# Redesigning a nanobody against an electron transfer flavoprotein subunit

The target is an electron transfer flavoprotein subunit alpha/FixB family protein from Pseudomonadota.

Target sequence: MTDRKNILMVAAEKQAEALRMASGLTLLDDAVRIVAWGKLPDEPAVAEQMEALAFAEVPLDELEASSSGMGVLARQIIDNDVVFIV

Starting nanobody, numbered sequentially: QVQLQESGGGLVQPGGSLRLSCAASGFLFAHHEMSWVRQAPGEGREWVSYITLKGKRKYYADSVKGRFTIARDNVKNTLYLLMDSLKSDDTAVYYCARNFGPPNYYNDLEYMDVWGQGTQVTVSS

Here is the predicted structure of the unmutated complex.
């Protein structure tokens, strides 16, 4: 029996660090996905991390700082087993 | 400004083939799982197929397995559905949709947050 967890990484304040943490979590047999609060920085290091995460099949959504983005975030928090907020 | 636009529908004879396309814009297409969903006349929406970011996993409804193929081109931000051996039961409006829930919700319509306008596929003798 596979005991796979759904992990949500919320990239709020330390977005680059959140992406790095998510990358580390992909070494486990758990399903990792990322929501970023707002747009991720337009920097080469962030772009490199995003490319590595896409290769590892880690979904990433940039949420609006609005009521609609908060609604999506709330749904994601409820539907995942483990939530990190960074 | 997040948009999905389907194309490629039409009228086809039973046993025929069609290729549907879905152009995505306004979001990180390469970072989202995607689905095809269809709605036959007078019926509810039925999930058809799902694909992960790089296509490492592809899932199909039992009714289309072996006949339909989902694919994506992350450079062109385009999702595809290749439909072979079409039957009259495949007549429907076909939608592409963006998934947002965990992988175990891959076929749950409530976990699809962006929808296209649909393209009509009609299979008739």
């Amino acid at each position: 029996m596979t005991d796979r967890k759904n992990i949500l990484m919320v990239a709020a304040e330390k977005q680059a660090e959140a992406l790095r943490m998510a990358s580390g979590l992909t070494l486990l047999d758990d399903a990792v996905r990322i929501v970023a609060w707002g747009k991720l920085p337009d920097e080469p290091a962030v772009a490199e991390q995003m490319e590595a995460l896409a290769f590892a099949e880690v979904p990433l959504d940039e949420l609006e700082a609005s009521s609609s983005g908060m609604g999506v975030l709330a749904r994601q928090i409820i539907d995942n087993d483990v939530v990190f907020i960074v | 400004q997040v948009q999905l636009q389907e194309s490629g529908g039409g009228l086809v004879q039973p046993g025929g083939s069609l290729r549907l396309s879905c152009a995505a814009s306004g979001f990180l297409f390469a970072h989202h799982e995607m689905s095809w969903v269809r709605q036959a006349p007078g019926e509810g929406r039925e999930w058809v197929s799902y694909i992960t970011l790089k296509g490492k996993r592809k899932y199909y409804a039992d009714s289309v397995k072996g006949r339909f193929t989902i694919a994506r081109d992350n450079v062109k931000n385009t999702l595809y559905l290749l439909m072979d051996s079409l039957k009259s039961d495949d007549t429907a409006v076909y939608y592409c949709a963006r998934n947002f829930g965990p992988p175990n919700y891959y076929n749950d319509l409530e976990y699809m947050d962006v929808w296209g306008q649909g393209t009509q596929v009609t299979v008739s003798s």

All structures and changes in binding described here are predictions, not measurements.

## Round 1: K54D

The binder's Lys54, in CDR2, rests against the target's Ala54, Phe55 and Glu57, with a backbone hydrogen bond to Glu57. Replacing it with aspartate is predicted to destabilize the complex, so the starting design remains the parent, the best design so far. The variant has no reliable pose, but a negative charge beside Glu57 is a plausible source of repulsion.

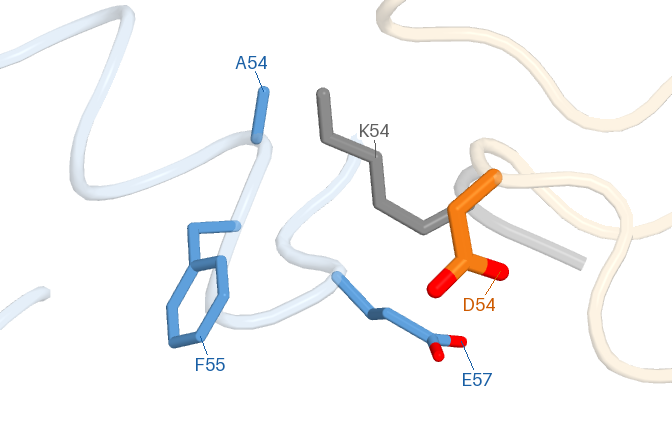
K54D, with the old side chain in gray, the new one in orange, and target residues Ala54, Phe55 and Glu57 in blue. Here and below, any dashes link polar atoms that lie close in one sampled model; a bond that most other predictions lack is treated as absent in the text.

## Round 2: L28M and H32K

In CDR1, Leu28 touches the target's Met50 and Glu62, while His32 contacts Asp61 and hydrogen bonds to the Leu60 backbone. With both replacements, the modelled interface is about as good as before, and the parent stays.

Met28 keeps leucine's partners, Lys32 forms a salt bridge with Asp61, and the binder's Tyr105 settles against the target's Asp79. Losing the hydrogen bond to Leu60 may offset these gains.

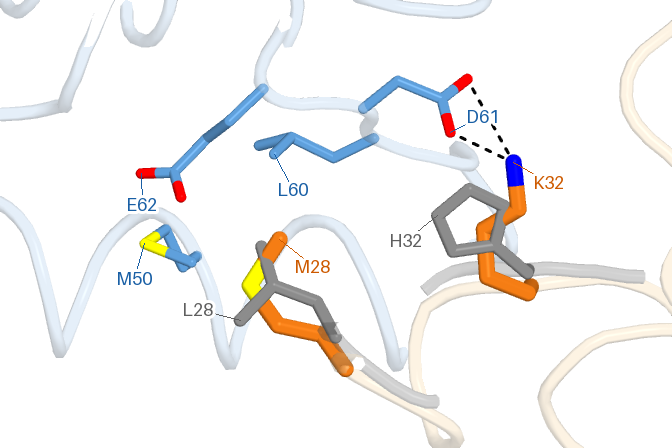
L28M and H32K beside the target's Met50, Leu60, Asp61 and Glu62.

## Round 3: L28R, L53R and K54S

Along with Leu28 and Lys54, this round changes the binder's Leu53, which lies along the target's Glu57, Val58 and Pro59. The modelled interface deteriorates sharply, and no dependable pose emerges. Putting charges at two packing positions may be costly, though the three effects cannot be separated.

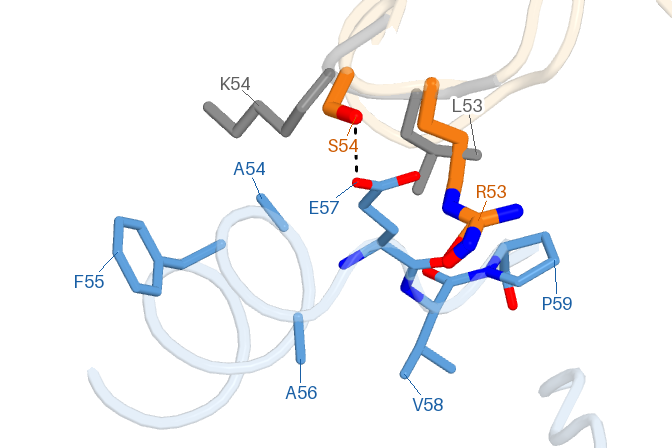
L53R and K54S with the target stretch from Ala54 to Pro59.

## Round 4: G101D, P103Y and Y105R

In CDR3, the Gly101 backbone hydrogen bonds to the target's Arg33, Pro103 sits on its Ala31, and Tyr105 only grazes its Asp79. Together, the replacements are predicted to destabilize the complex greatly. The binder cannot be placed with confidence, perhaps because the loop's shape depends on glycine's flexibility or proline's rigidity.

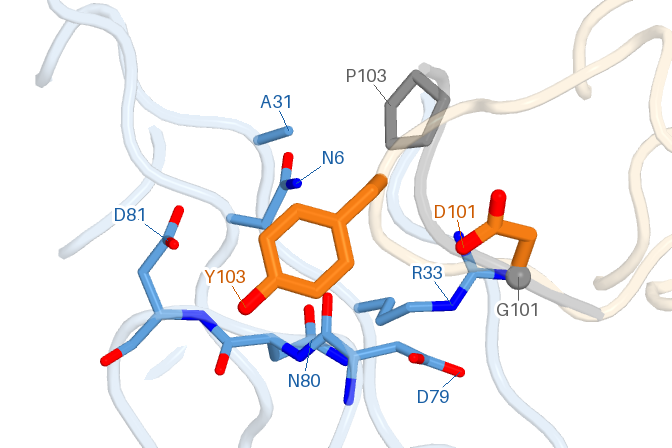
P103Y and G101D laid onto the parent's pose, near the target's Asn6, Ala31, Arg33 and Asp79.

## Round 5: L53K

Here the binder's Leu53 changes alone, putting lysine next to the target's Glu57, Val58 and Pro59. The modelled interface deteriorates severely, leaving the pose uncertain. A nearby glutamate does not guarantee a useful salt bridge: this position probably lies too close against the target for a charged group to stay hydrated.

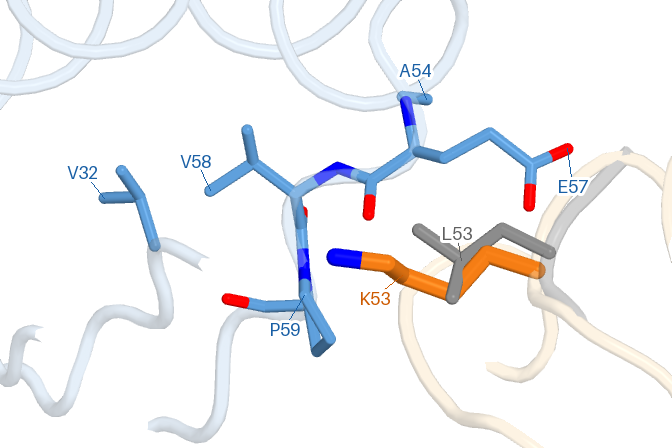
L53K overlaid on the parent's pose, with the target's Glu57, Val58 and Pro59.

## Round 6: Y111T

Tyr111 in CDR3 leans on the target's Arg75 and Asp79 and hydrogen bonds to the latter. Threonine is predicted to destabilize the complex strongly, and yields no trustworthy pose. It retains a hydroxyl, but is probably too short to reach Asp79 or replace the ring's packing surface.

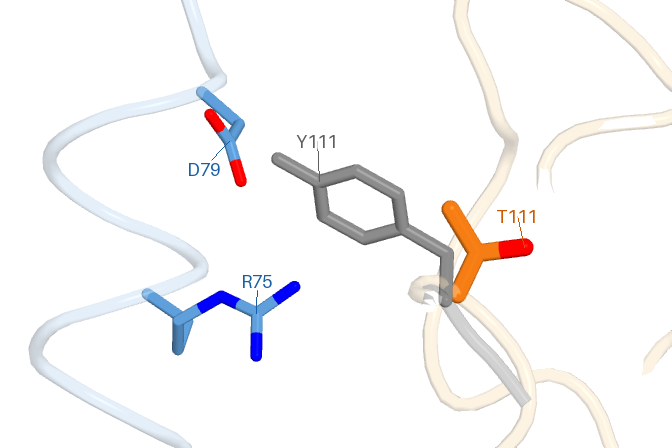
Y111T superimposed on the parent's pose, beside the target's Arg75 and Asp79.

## Round 7: T52W and L53I

The binder's Thr52 hydrogen bonds to the target's Glu57, which neighboring Leu53 also touches. When both are replaced, the modelled interface deteriorates by a wide margin, with no clear binding geometry. Tryptophan removes the hydroxyl and may crowd the loop, although isoleucine's branching near the backbone could also matter.

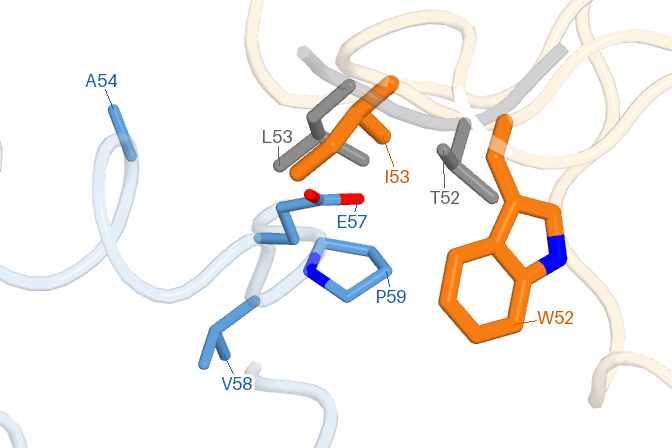
T52W and L53I near the target's Ala54, Glu57, Val58 and Pro59.

## Round 8: L53F and K56Y

The binder's Leu53 now changes with Lys56, which hydrogen bonds to the target's Phe55 backbone and holds Glu57 through packing and a backbone hydrogen bond. The pair is predicted to destabilize the complex heavily. No convincing pose results, and two aromatic rings may simply be too bulky for this turn.

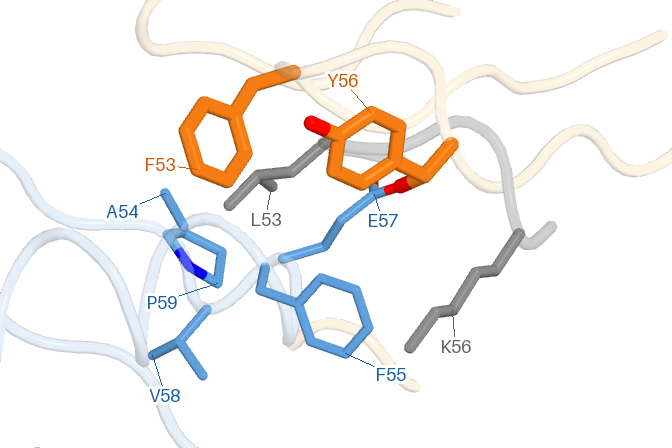
L53F and K56Y with the target's Phe55, Glu57 and Pro59.

## Round 9: H32R

Still on the starting design, arginine replaces His32, the neighbor of the target's Leu60 and Asp61. The modelled interface improves greatly, and this variant becomes the parent.

Arg32 forms a salt bridge with Asp61 despite the like charge of the target's Arg33 nearby. Elsewhere, the binder's Lys54 gains a salt bridge to Glu51, contact with the target's Ala54 passes from binder His31 to binder Leu53, and Asn104 loses its hydrogen bond to the target's Asn6. Lysine also reaches Asp61 in round 2, so charge alone seems insufficient. Arginine's broad guanidinium group may fit better, or L28M may mask a benefit in that round.

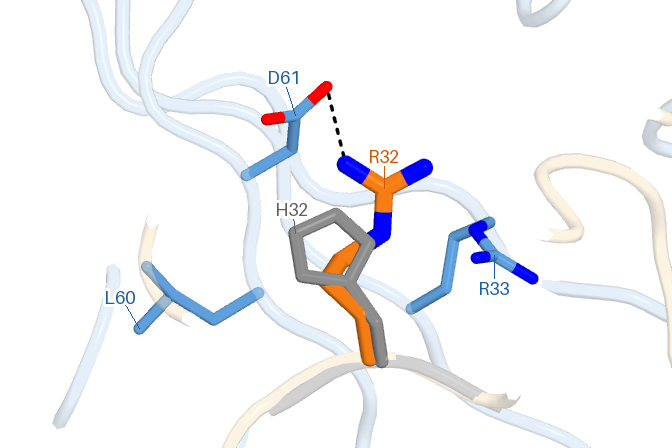
H32R among the target's Arg33, Leu60 and Asp61.

## Round 10: K56I and P102Q

The binder's Lys56 hydrogen bonds to the target's Phe55 and Glu57, while Pro102 nestles against its Asn6 and Asp79. These replacements are predicted to destabilize the complex and are dropped.

Gln102 adds hydrogen bonds to Asn6 and the Asp79 backbone. However, Ile56 retains only packing against Glu57, and the binder's Phe100 loses its backbone hydrogen bonds to the target's Arg33 and Gln76. The losses across both loops probably outweigh the additions.

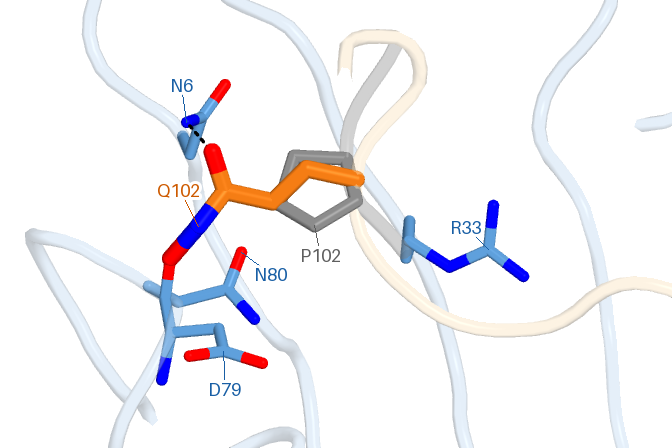
P102Q with the target's Asn6, Arg33, Asp79 and Asn80.

## Round 11: H31Y, T52D and L53S

The binder's His31 touches the target's Met50 and Leu60 and pairs backbones with Leu60, while Thr52 and Leu53 in CDR2 both engage Glu57. The modelled interface deteriorates steeply, and the pose is unresolved. Asp52 may repel Glu57 and serine offers little packing surface, but no single replacement can be blamed.

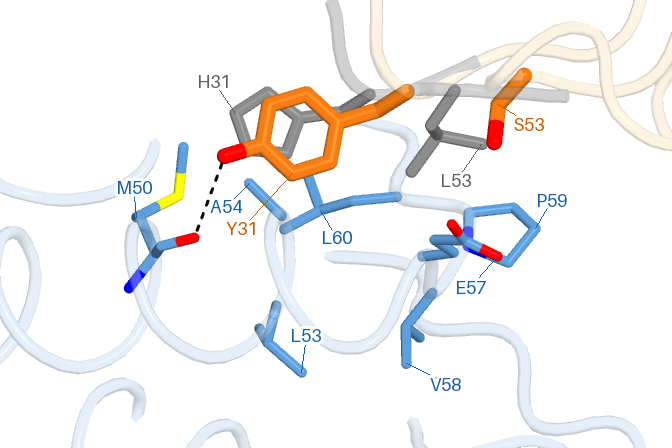
H31Y and L53S near the target's Met50, Glu57, Pro59 and Leu60.

## Round 12: E33Q

The binder's Glu33 makes a salt bridge with the target's Arg33 and touches Pro59. Glutamine is predicted to destabilize the complex severely. It preserves the Pro59 contact but loses the bridge. Because the two side chains are nearly the same size, the charge is probably what matters.

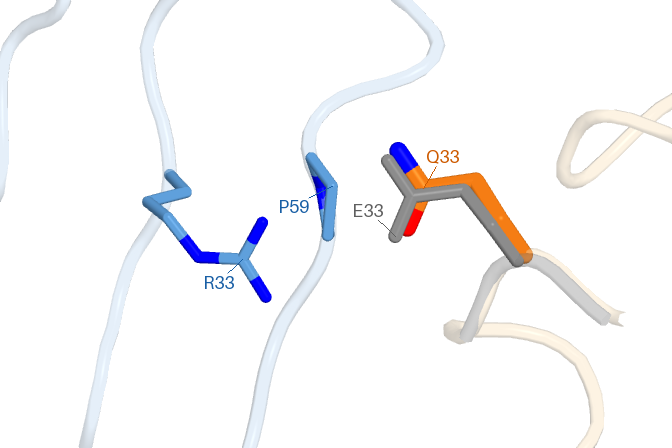
E33Q beside the target's Arg33 and Pro59.

## Round 13: H31F, L53P and K54A

The binder's His31 lies against the target's Met50 and Leu60. In CDR2, Leu53 covers the target's Ala54 and Glu57 through Pro59, and Lys54 reaches its Glu51, Ala54, Phe55 and Glu57. The three replacements are predicted to stabilize the complex and join H32R in the parent.

Phe31 keeps histidine's contacts and adds the target's Leu53 and Ala54. The binder's Pro53 and Ala54 now touch only Glu57, to which Gly55 gains a backbone hydrogen bond, while Leu28 leaves Met50. Fuller coverage of the hydrophobic patch and a stiffer CDR2 turn could both contribute.

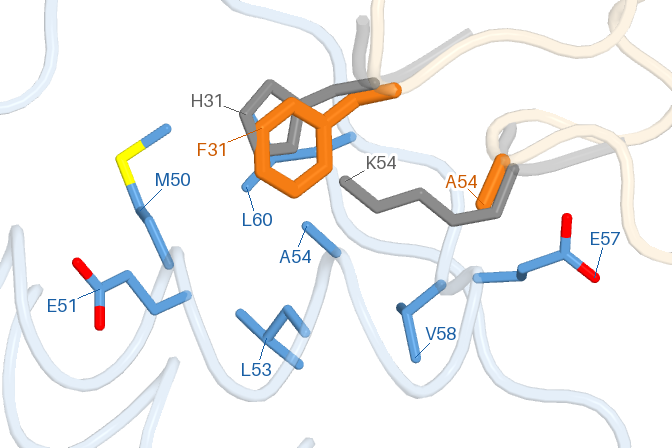
H31F and K54A with the target's Met50, Leu53, Ala54, Glu57 and Leu60.

## Round 14: F31H, A54V and K56R

Phe31 covers that hydrophobic patch, while the binder's Ala54 and Lys56 make backbone hydrogen bonds to Glu57. With all three replaced, the modelled interface deteriorates, so the parent stands.

Val54 adds contact with the target's Ala54, Leu28 regains Met50, and Arg56 trades its backbone bond to Glu57 for a salt bridge. His31 does not reach the target's Leu53. Poorer packing there or the missing backbone bond may explain the decline.

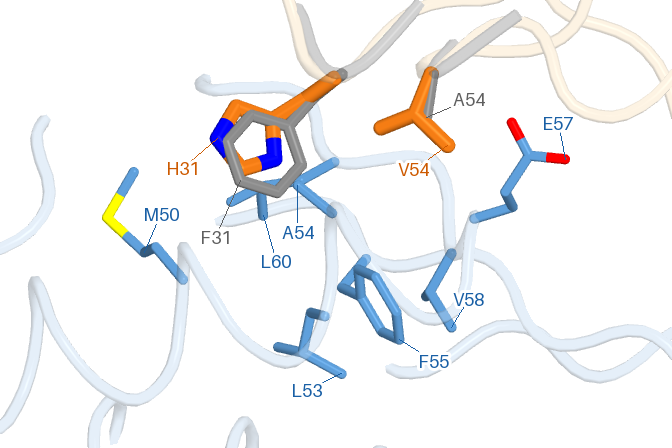
F31H and A54V near the target's Met50, Leu53, Ala54 and Glu57.

## Round 15: A30R and N104Q

The binder's Ala30 has no consistent partner, and Asn104 only brushes the target's Asn6. The modelled interface improves, and both replacements are carried forward. Arg30 forms a salt bridge with the target's Glu51, and Gln104 hydrogen bonds to Asn6. The longer side chains seem to span gaps without disturbing other contacts, though their separate contributions are unknown.

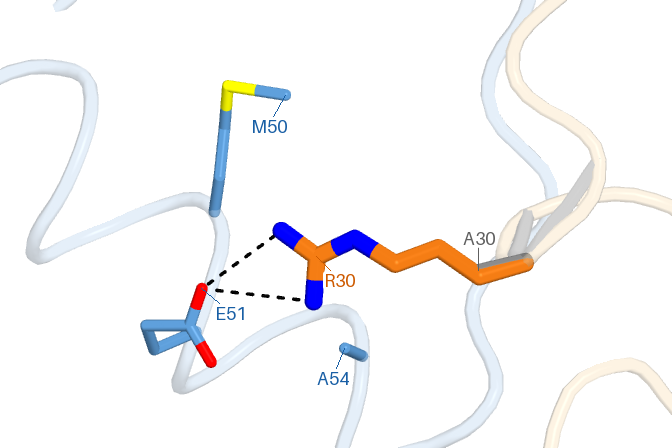
A30R beside the target's Met50, Glu51 and Ala54.

## Round 16: R32H and P53N

The binder's Arg32 pairs with the target's Asp61, and Pro53 rests on Glu57. Replacing both is predicted to destabilize the complex, and the parent is kept.

His32 recovers the hydrogen bond to Leu60, and Asn53 adds hydrogen bonds to Glu57 and Val58. But the Asp61 bridge disappears, the binder's Glu33 loses the target's Arg33 and Pro59, and Gln104 loses its bond to Asn6. The new hydrogen bonds probably cannot make up for the broken salt bridges.

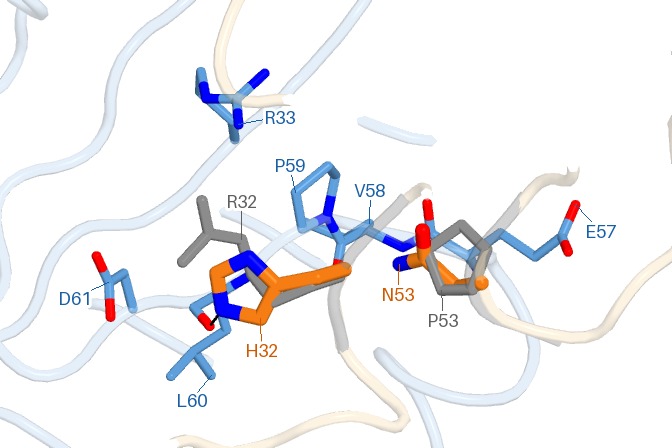
R32H and P53N with the target's Arg33 and Glu57 through Asp61.

## The resulting design

The best design comes from round 15 and carries A30R, H31F, H32R, L53P, K54A and N104Q. Its interface is modelled with confidence and is greatly improved over the start.

Final sequence: QVQLQESGGGLVQPGGSLRLSCAASGFLFRFREMSWVRQAPGEGREWVSYITPAGKRKYYADSVKGRFTIARDNVKNTLYLLMDSLKSDDTAVYYCARNFGPPQYYNDLEYMDVWGQGTQVTVSS

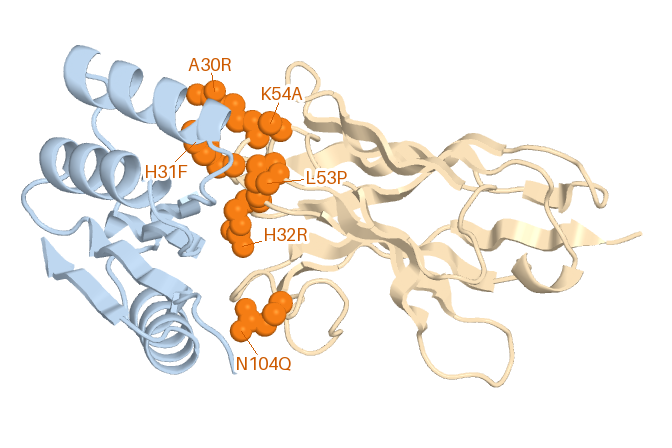
The whole final complex, with the target in pale blue, the binder in pale orange, and side chains that differ from the start as orange spheres.

## What this target wants from a binder

The predictions most clearly favor complementary charges in CDR1: arginine at binder position 32 for the target's Asp61, and glutamate at 33 for its Arg33. Combined replacements also support phenylalanine at 31 on the hydrophobic patch around Met50, and arginine at 30 facing Glu51.

In CDR2, they favor a compact turn that holds the target's Glu57 through Thr52 and the backbone of residues 54 to 56, with nonpolar proline or leucine at 53. In CDR3, they favor keeping Tyr111 against the target's Arg75 and Asp79 and, less certainly, preserving Gly101, Pro102 and Pro103 while Gln104 reaches Asn6.

The predictions argue against lysine at binder position 53, aspartate at 54, removing the charge at 33, and shortening 111 to threonine. Combinations that put aromatic rings into the CDR2 turn also fare poorly. New polar contacts look most useful when they leave the salt bridge at position 33 and the backbone hydrogen bonds to Glu57 intact.